# Tuning a minibinder against an acylphosphatase-like domain

The target was an acylphosphatase-like domain-containing protein from Neoptera.

Target sequence: MGVRELQLTSPLVSVEFEVFGYFEGAYFKRYCKEECNKLGVGGWVKTSARGTIIGKLEGPRTRVDQMISWLSYCGSPGSQIDQCRLYNHEYLRRPEFRSFSIRF

Starting binder sequence: MSDEDLLELFKSLGIKNIPPREYDFLYRLQKALKLGDAVAAAEKGDNYFVAFRLRDGRYVLIKYDKKKNEITIKPRASEEEVAEILALAQ

The predicted pose of the binder on its target:
């Protein structure tokens, strides 16, 4: 029996978002996907009918919180973020997403 | 210490009925966004507003819609918006 390793585990969470701003030519959804991939965050993103960026993040709480920071402050080069709305925050027992995708 | 600042601020506004999960979420946001000092807070209708000043001098406005249970983060709040919150708090 090996030494029991204490791994830092973050609870699995999900949250939905809507980002308001200006995104023309900034490839926001592509950068969002790349950032989620770096952090191991699943879910999806799309452009809404009203031109906002909407989606869902799923992953370890600390990683999802890092994505919330990106969506609120950073965004893609050339984008302008006016506000980020968060809703339907949940703690999950099991993942629903294997990866992060762009939806159309 | 800073995590107690957000709780203390909400309590001072008489916000007693935040469900535990939503309070946990607000606490996480304070930590994750590295919010500095709260400089204004107010309640108007079903909305609670808190403005924070970051170390670089920017203002972040957080709105909690109690009825919809939604959080809105505005990363570049204007001085006018902060002043409106201060006016409501008086």
């Amino acid at each position: 029996m090996g030494v029991r390793e204490l791994q830092l585990t973050s609870p699995l969470v999900s949250v939905e978002f809507e980002v308001f701003g200006y995104f023309e030519g900034a490839y926001f959804k592509r950068y969002c996907k790349e950032e989620c991939n770096k952090l191991g965050v699943g879910g999806w993103v799309k452009t809404s009918a009203r031109g906002t960026i909407i989606g869902k993040l799923e992953g370890p709480r600390t990683r999802v919180d890092q994505m919330i920071s990106w969506l609120s402050y950073c965004g893609s080069p050339g984008s302008q973020i006016d506000q980020c709305r968060l809703y339907n925050h949940e703690y999950l027992r099991r993942p629903e997403f294997r990866s992060f995708s762009i939806r159309f | 210490m800073s995590d107690e600042d957000l709780l203390e601020l909400f309590k001072s506004l008489g916000i007693k009925n935040i469900p535990p999960r939503e309070y946990d979420f607000l606490y996480r946001l304070q930590k994750a966004l590295k919010l500095g000092d709260a400089v204004a807070a107010a309640e108007k209708g079903d909305n609670y507003f808190v403005a924070f000043r970051l170390r670089d001098g920017r203002y972040v406005l957080i709105k909690y819609d109690k009825k919809k249970n939604e959080i809105t983060i505005k990363p570049r709040a204007s001085e006018e918006e902060v002043a409106e919150i201060l006016a409501l708090a008086q």

All structures and binding outcomes here were predicted by computation, and none was measured.

## The pairing strand and the helix beside it

The first trial introduced I73W into the binder's fourth strand, and the design ranked far lower than the start. Binder Ile73 had formed a backbone hydrogen bond with target Cys84, pairing two strands edge to edge. With tryptophan, the binder could not be placed reliably, so there were no new contacts to interpret. The bulky indole may not have fitted between the paired chains.

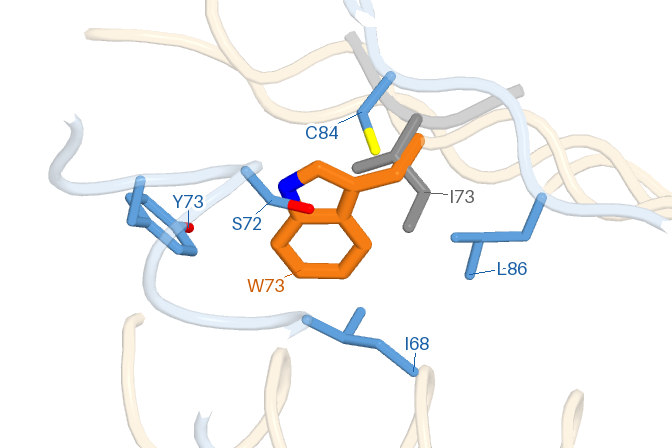
I73W near target Ile68, Ser72, Tyr73, Cys84 and Leu86, with the old side chain gray, the new one orange and target residues blue. These views use one predicted model apiece and draw its polar contacts as dashes; the discussion ignores those that don't recur across predictions.

Trial 2 combined R28V and L29Q in the binder's second helix and ranked lower than the start. Binder Val28 still touched target Arg61 and Asp65, but could not reproduce the arginine's salt bridge to Asp65. Binder Gln29 stayed against target Ile68 and let go of Leu86. Both the lost charge pair and a polar amide on a hydrophobic patch were plausible costs, which this trial could not separate.

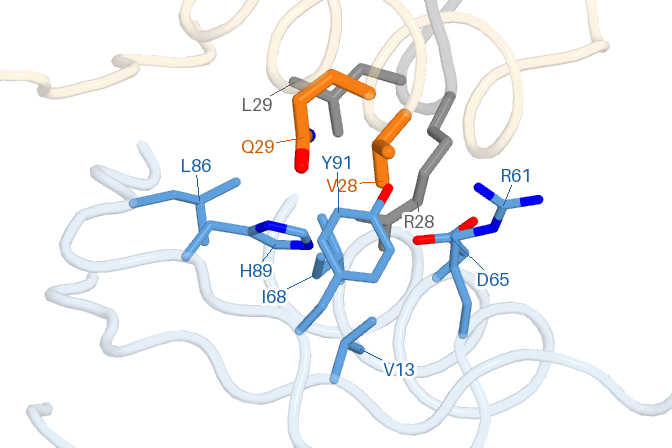
R28V and L29Q with target Arg61, Asp65, Ile68 and Leu86.

F25Y and E70P, in trial 3, left the ranking about level, so the start remained the running best. On the binder's helix, Tyr25 kept the phenylalanine's contacts with target Leu86 and His89, though not Ile68. On its fourth strand, Pro70 still met target Tyr87 but gave up the glutamate's salt bridge to Arg85. New contacts elsewhere, including binder Ile73 against target Leu86, may have offset these losses.

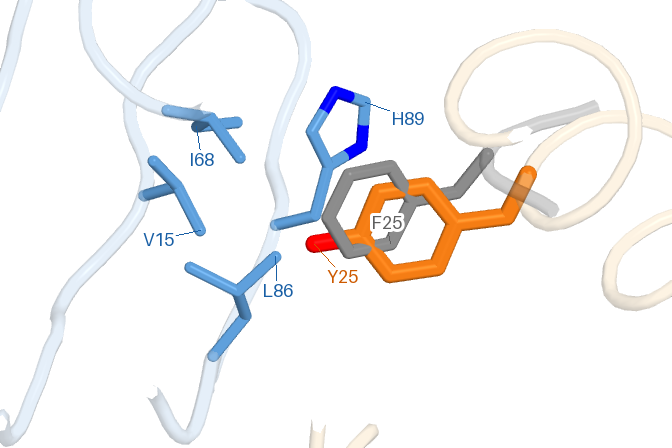
F25Y beside target Val15, Ile68, Leu86 and His89.

Trial 4 tested L29T, which ranked about the same as the start and was not kept. Binder Leu29 had reached from the helix to target Ile68 and Leu86, whereas the shorter threonine found no lasting partner. Those hydrophobic contacts therefore seemed dispensable, a reminder that a residue can sit in an interface without contributing much.

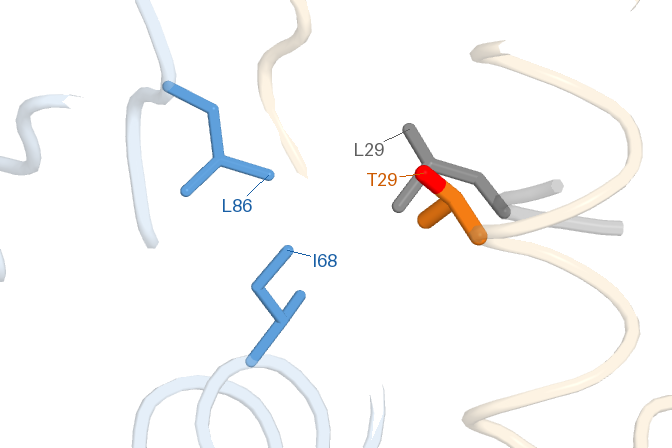
L29T with target Ile68 and Leu86.

## The loops and the helix's N-terminal end

With D56N and R76K, both in binder loops, trial 5 ranked higher and became the running best. Position 56 had no persistent contact with the target before or after. Binder Arg76 had formed a salt bridge with target Asp82 and a hydrogen bond to the backbone of Ile81, and Lys76 kept neither. Although binder Leu33 gained a backbone hydrogen bond to target Tyr73, that bond had also appeared in trial 3 without benefit. The contacts did not explain the improvement, and both mutations went forward with their separate effects unknown.

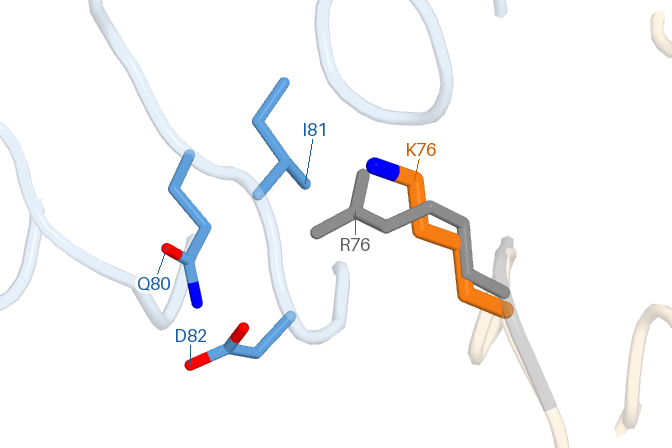
R76K near target Gln80, Ile81 and Asp82.

Trial 6 added R21N, early in the second helix, and ranked far higher than the running best. Binder Arg21 had rested against target Tyr91. Asn21 instead formed hydrogen bonds with target His89, including one to its backbone. A short amide can both donate and accept hydrogen bonds and has less flexibility to lose than arginine, which probably suited this target loop. The mutation was carried forward.

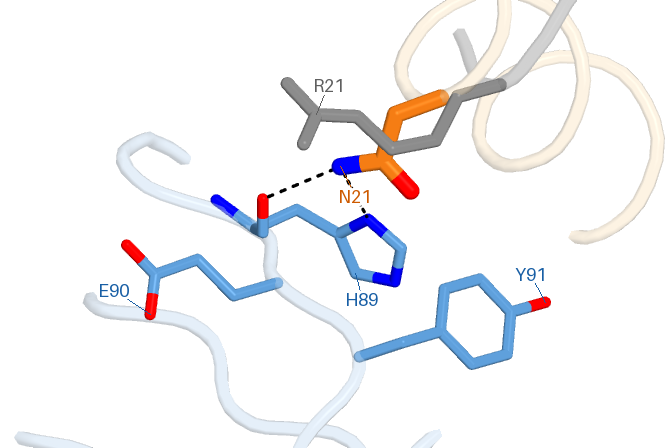
R21N alongside target His89, Glu90 and Tyr91.

## The helix's C-terminal end and the neighbouring strand

In trial 7, the pair L33F and T72I ranked lower than the running best. Binder Leu33 had lain against target Ser69 and Tyr73, with a backbone hydrogen bond to the latter. The binder now shifted, leaving Phe33 without a stable contact and breaking the hydrogen bond from binder Asp24 to target Tyr91. On the binder's strand, Ile72 kept the threonine's contact with target Gln83 and added Arg85. Either mutation could have contributed to the drop.

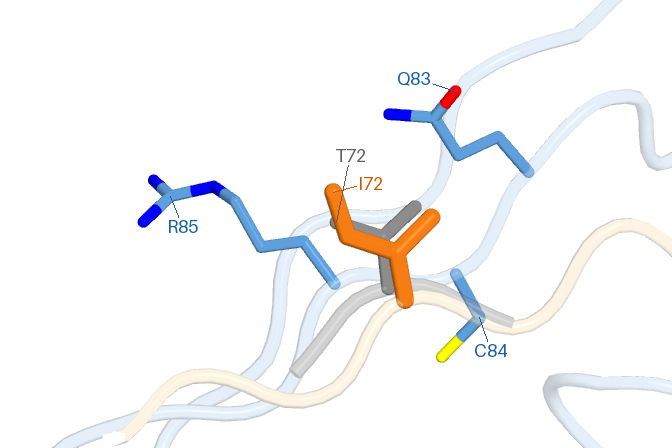
T72I with target Gln83, Cys84 and Arg85.

A32E followed in trial 8 and ranked far lower. Binder Ala32 had sat directly against target Asp65, and the longer glutamate extended to Gln66 and Ser69 as well. It also brought a negative charge next to that aspartate. Repulsion, along with the cost of stripping water from a carboxylate, probably outweighed the extra contact.

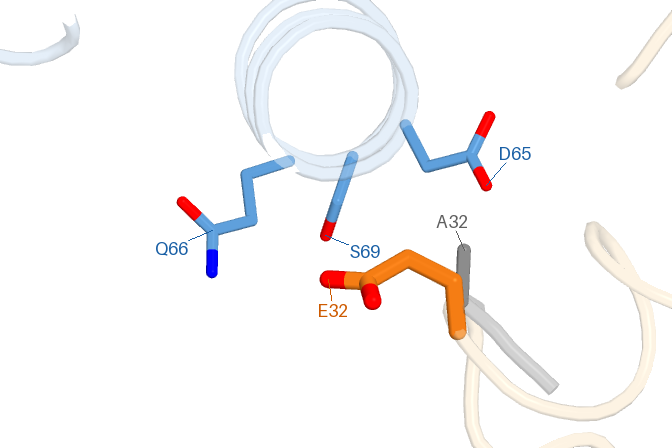
A32E facing target Asp65, Gln66 and Ser69.

Trial 9 joined L33Y to I71V, giving a design that ranked far lower. Binder Val71 preserved the backbone hydrogen bond to target Leu86 and also nestled against that residue. Binder Tyr33, however, lost the leucine's hold on target Ser69 and Tyr73, and the binder moved again. The resemblance to trial 7 suggested that an aromatic ring fitted poorly at position 33, although neither trial isolated it.

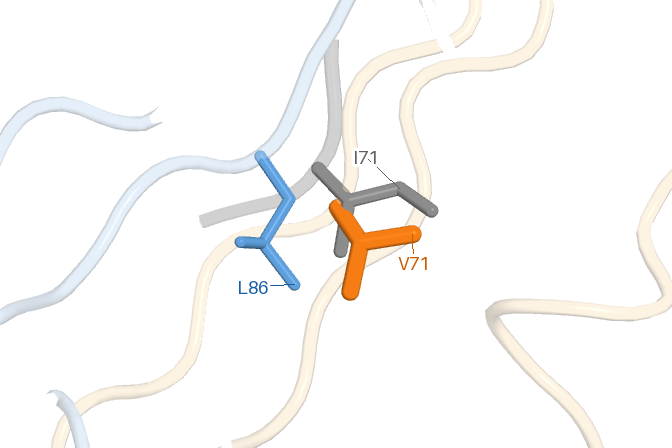
I71V next to target Leu86.

## Along the helix face

R28H, in trial 10, ranked lower than the running best, still the design from trial 6. There, binder Arg28 formed a salt bridge with target Asp65 and hydrogen bonds with His89 and Tyr91, despite lying near the positive charge of target Arg61. Histidine retained only the contact with Arg61. Being shorter and mostly neutral, it apparently sacrificed more attraction than it relieved repulsion.

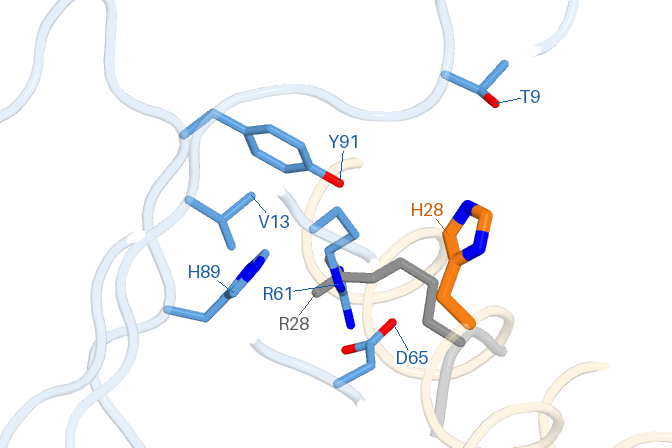
R28H among target Arg61, Asp65, His89 and Tyr91.

Trial 11 made the single mutation L33V, and the design ranked lower. Valine lost the contacts with target Ser69 and Tyr73, and as the binder changed position, its Phe25 came away from target Val15, Ile68 and Leu86. Here the effect could be assigned to position 33. Hydrophobicity alone seemed insufficient, perhaps because valine has less reach than leucine and is less suited to a helix.

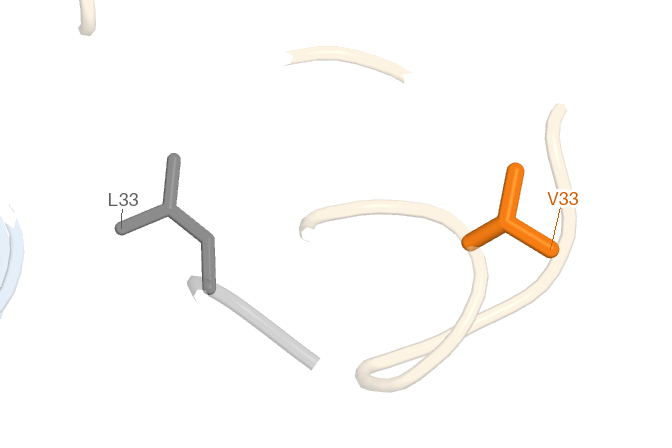
L33V, with the old binder superimposed on the new pose.

Trial 12 introduced F25L, which ranked higher and joined the running best. Binder Phe25 had touched target Val15, Ile68, Leu86 and His89, while leucine kept only Leu86 and His89. Nearby, binder Asn21 gained close contact with target His89, and binder Leu29 left target Ile68. The smaller hydrophobic side chain may have let the helix settle more comfortably toward the target loop, an option that the tyrosine of trial 3 would not have offered.

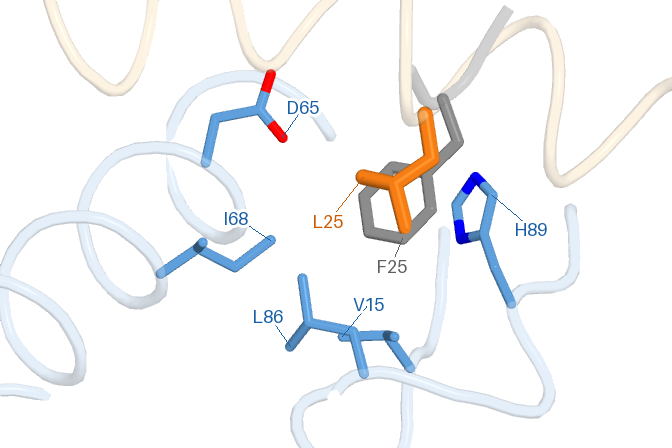
F25L with target Val15, Asp65, Ile68, Leu86 and His89.

L33F and T72I were applied to this new running best in trial 13 and ranked far lower. This time binder Phe33 did reach the target, at Ile68, Ser69, Ser72 and Tyr73, and binder Ile72 again met target Gln83 and Arg85. However, position 33 lost its backbone hydrogen bond to target Tyr73, and binder Asn21 lost its grip on target His89. Accommodating the mutations may have disturbed the opposite end of the helix.

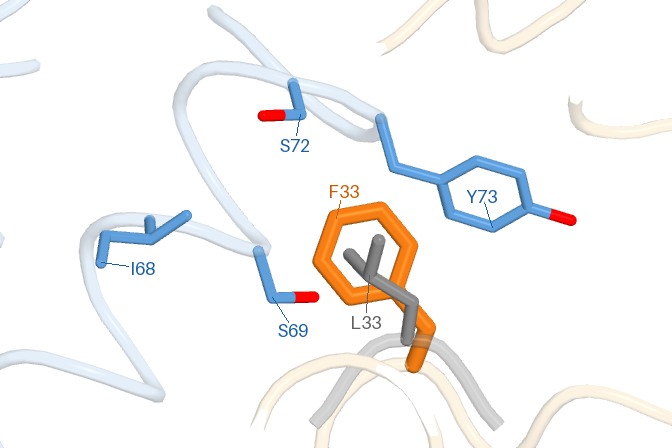
L33F beside target Ile68, Ser69, Ser72 and Tyr73.

Q30V ranked lower in trial 14. Neither glutamine nor valine at this binder position engaged the target consistently, and the only contact lost was the packing of binder Asn21 against target His89. The contacts thus explained little, though valine's weaker tendency to form helices offered a possible reason.

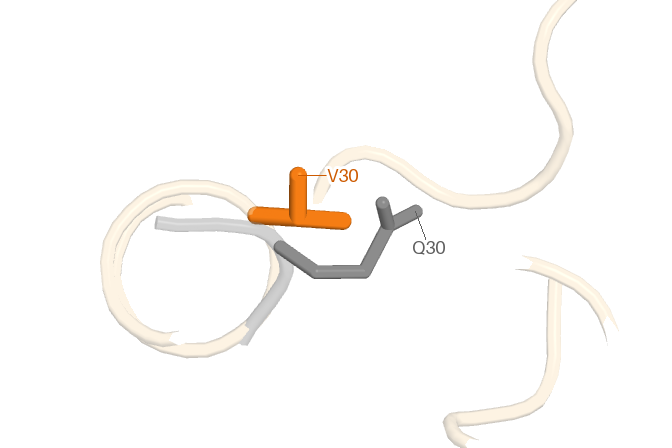
Q30V on the binder, with no target residue near enough to be drawn.

## The helix opposite target Asp65

In trial 15, R28Y ranked lower than the running best. The binder's new tyrosine still hydrogen-bonded to target His89, but lay against Ile68 and Leu86 instead of pairing with Asp65. The binder shifted, losing the hydrogen bonds from its Asn21 to the target His89 backbone and from its Asp24 to target Tyr91. The added hydrophobic contact apparently could not replace this polar network.

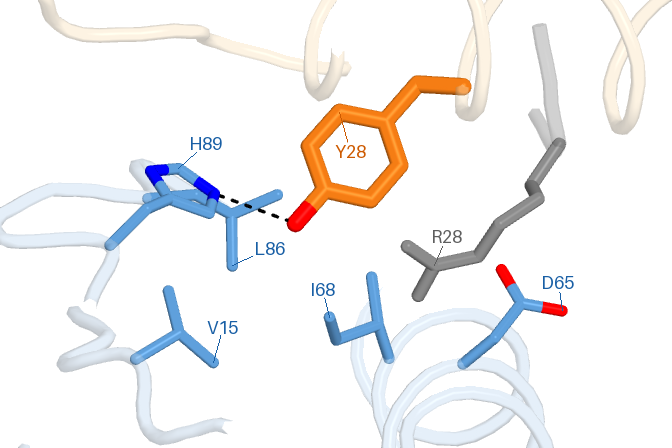
R28Y with target Asp65, Ile68, Leu86 and His89, the old binder overlaid on the new pose.

Trial 16 tested R28K, and the result ranked far lower. Binder Lys28 remained close to the like charge of target Arg61, yet made neither the salt bridge to Asp65 nor the hydrogen bond to His89. Binder Asn21 also disengaged from target His89. Positive charge alone seemed inadequate, probably because arginine's broad guanidinium group can bridge partners that lysine's amine cannot.

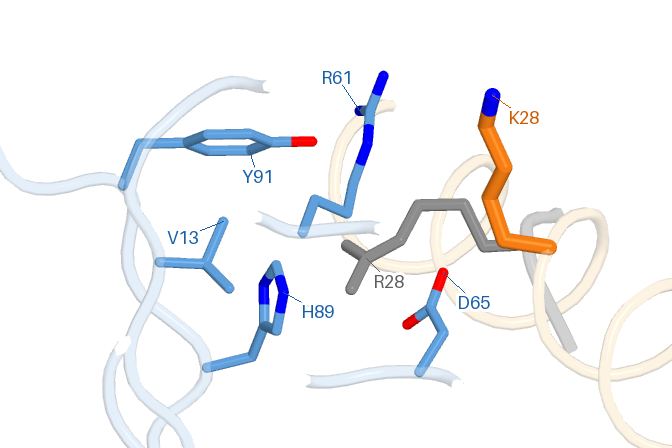
R28K near target Arg61, Asp65, His89 and Tyr91.

R28H returned in trial 17, now alongside binder Leu25, and ranked far lower. Histidine touched only target Ile68, with the arginine's links to Asp65 and His89 gone. The drop was larger than in trial 10, suggesting that the cost of a mutation depended on its neighbours.

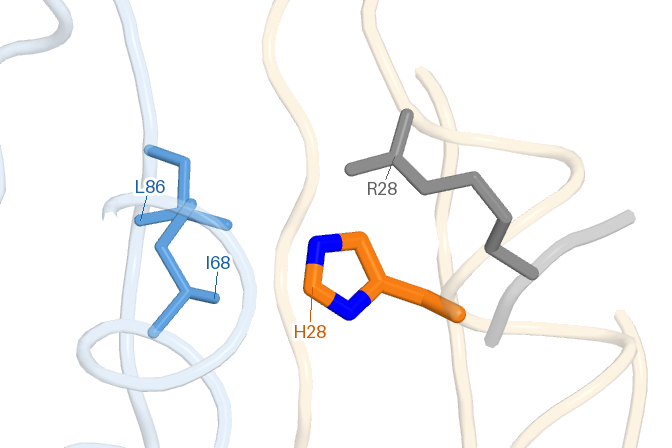
R28H with target Ile68 and Leu86, the old binder overlaid on the new pose.

## The whole interface

The best design overall came from trial 12. It carried R21N, F25L, D56N and R76K, ranked far higher than the start, and had a confidently predicted interface.

Final binder sequence: MSDEDLLELFKSLGIKNIPPNEYDLLYRLQKALKLGDAVAAAEKGDNYFVAFRLRNGRYVLIKYDKKKNEITIKPKASEEEVAEILALAQ

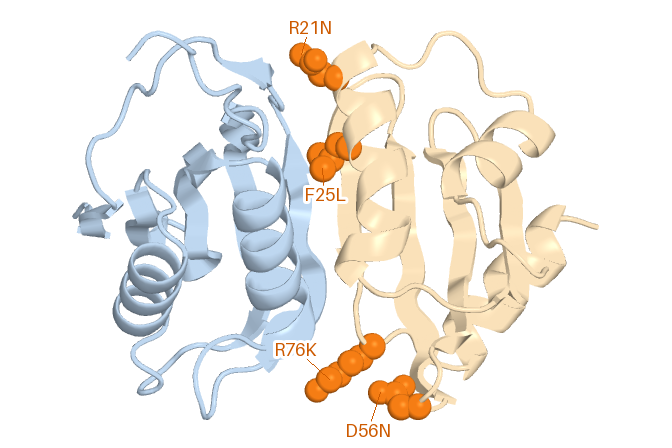
The final complex, with the target pale blue, the binder pale orange and side chains that differ from the start as orange spheres.

The predictions favored a binder that presented a strand and a helix together. On the strand, binder Ile71 and Ile73 paired through their backbones with target Leu86 and Cys84. Binder Leu33, Leu54, Val60 and Pro75 gave target Tyr73 nonpolar surroundings.

Along the binder's helix, they favored a short amide at position 21 to hydrogen-bond with target His89, and leucine over an aromatic ring at 25. Arginine was preferred at 28, where every replacement lost the salt bridge to target Asp65 and ranked lower. Small, uncharged alanine suited position 32, and leucine suited 33. The contacts of binder Leu29, Glu70 and Arg76 appeared more negotiable.

The computed rankings argued against tryptophan at binder position 73, glutamate at 32 and valine at 30 or 33. Aromatic residues at 33 also fared poorly, though they were tested only with a second mutation. Across these trials, keeping the polar links to target Asp65 and His89 seemed to matter more for predicted binding than adding contacts.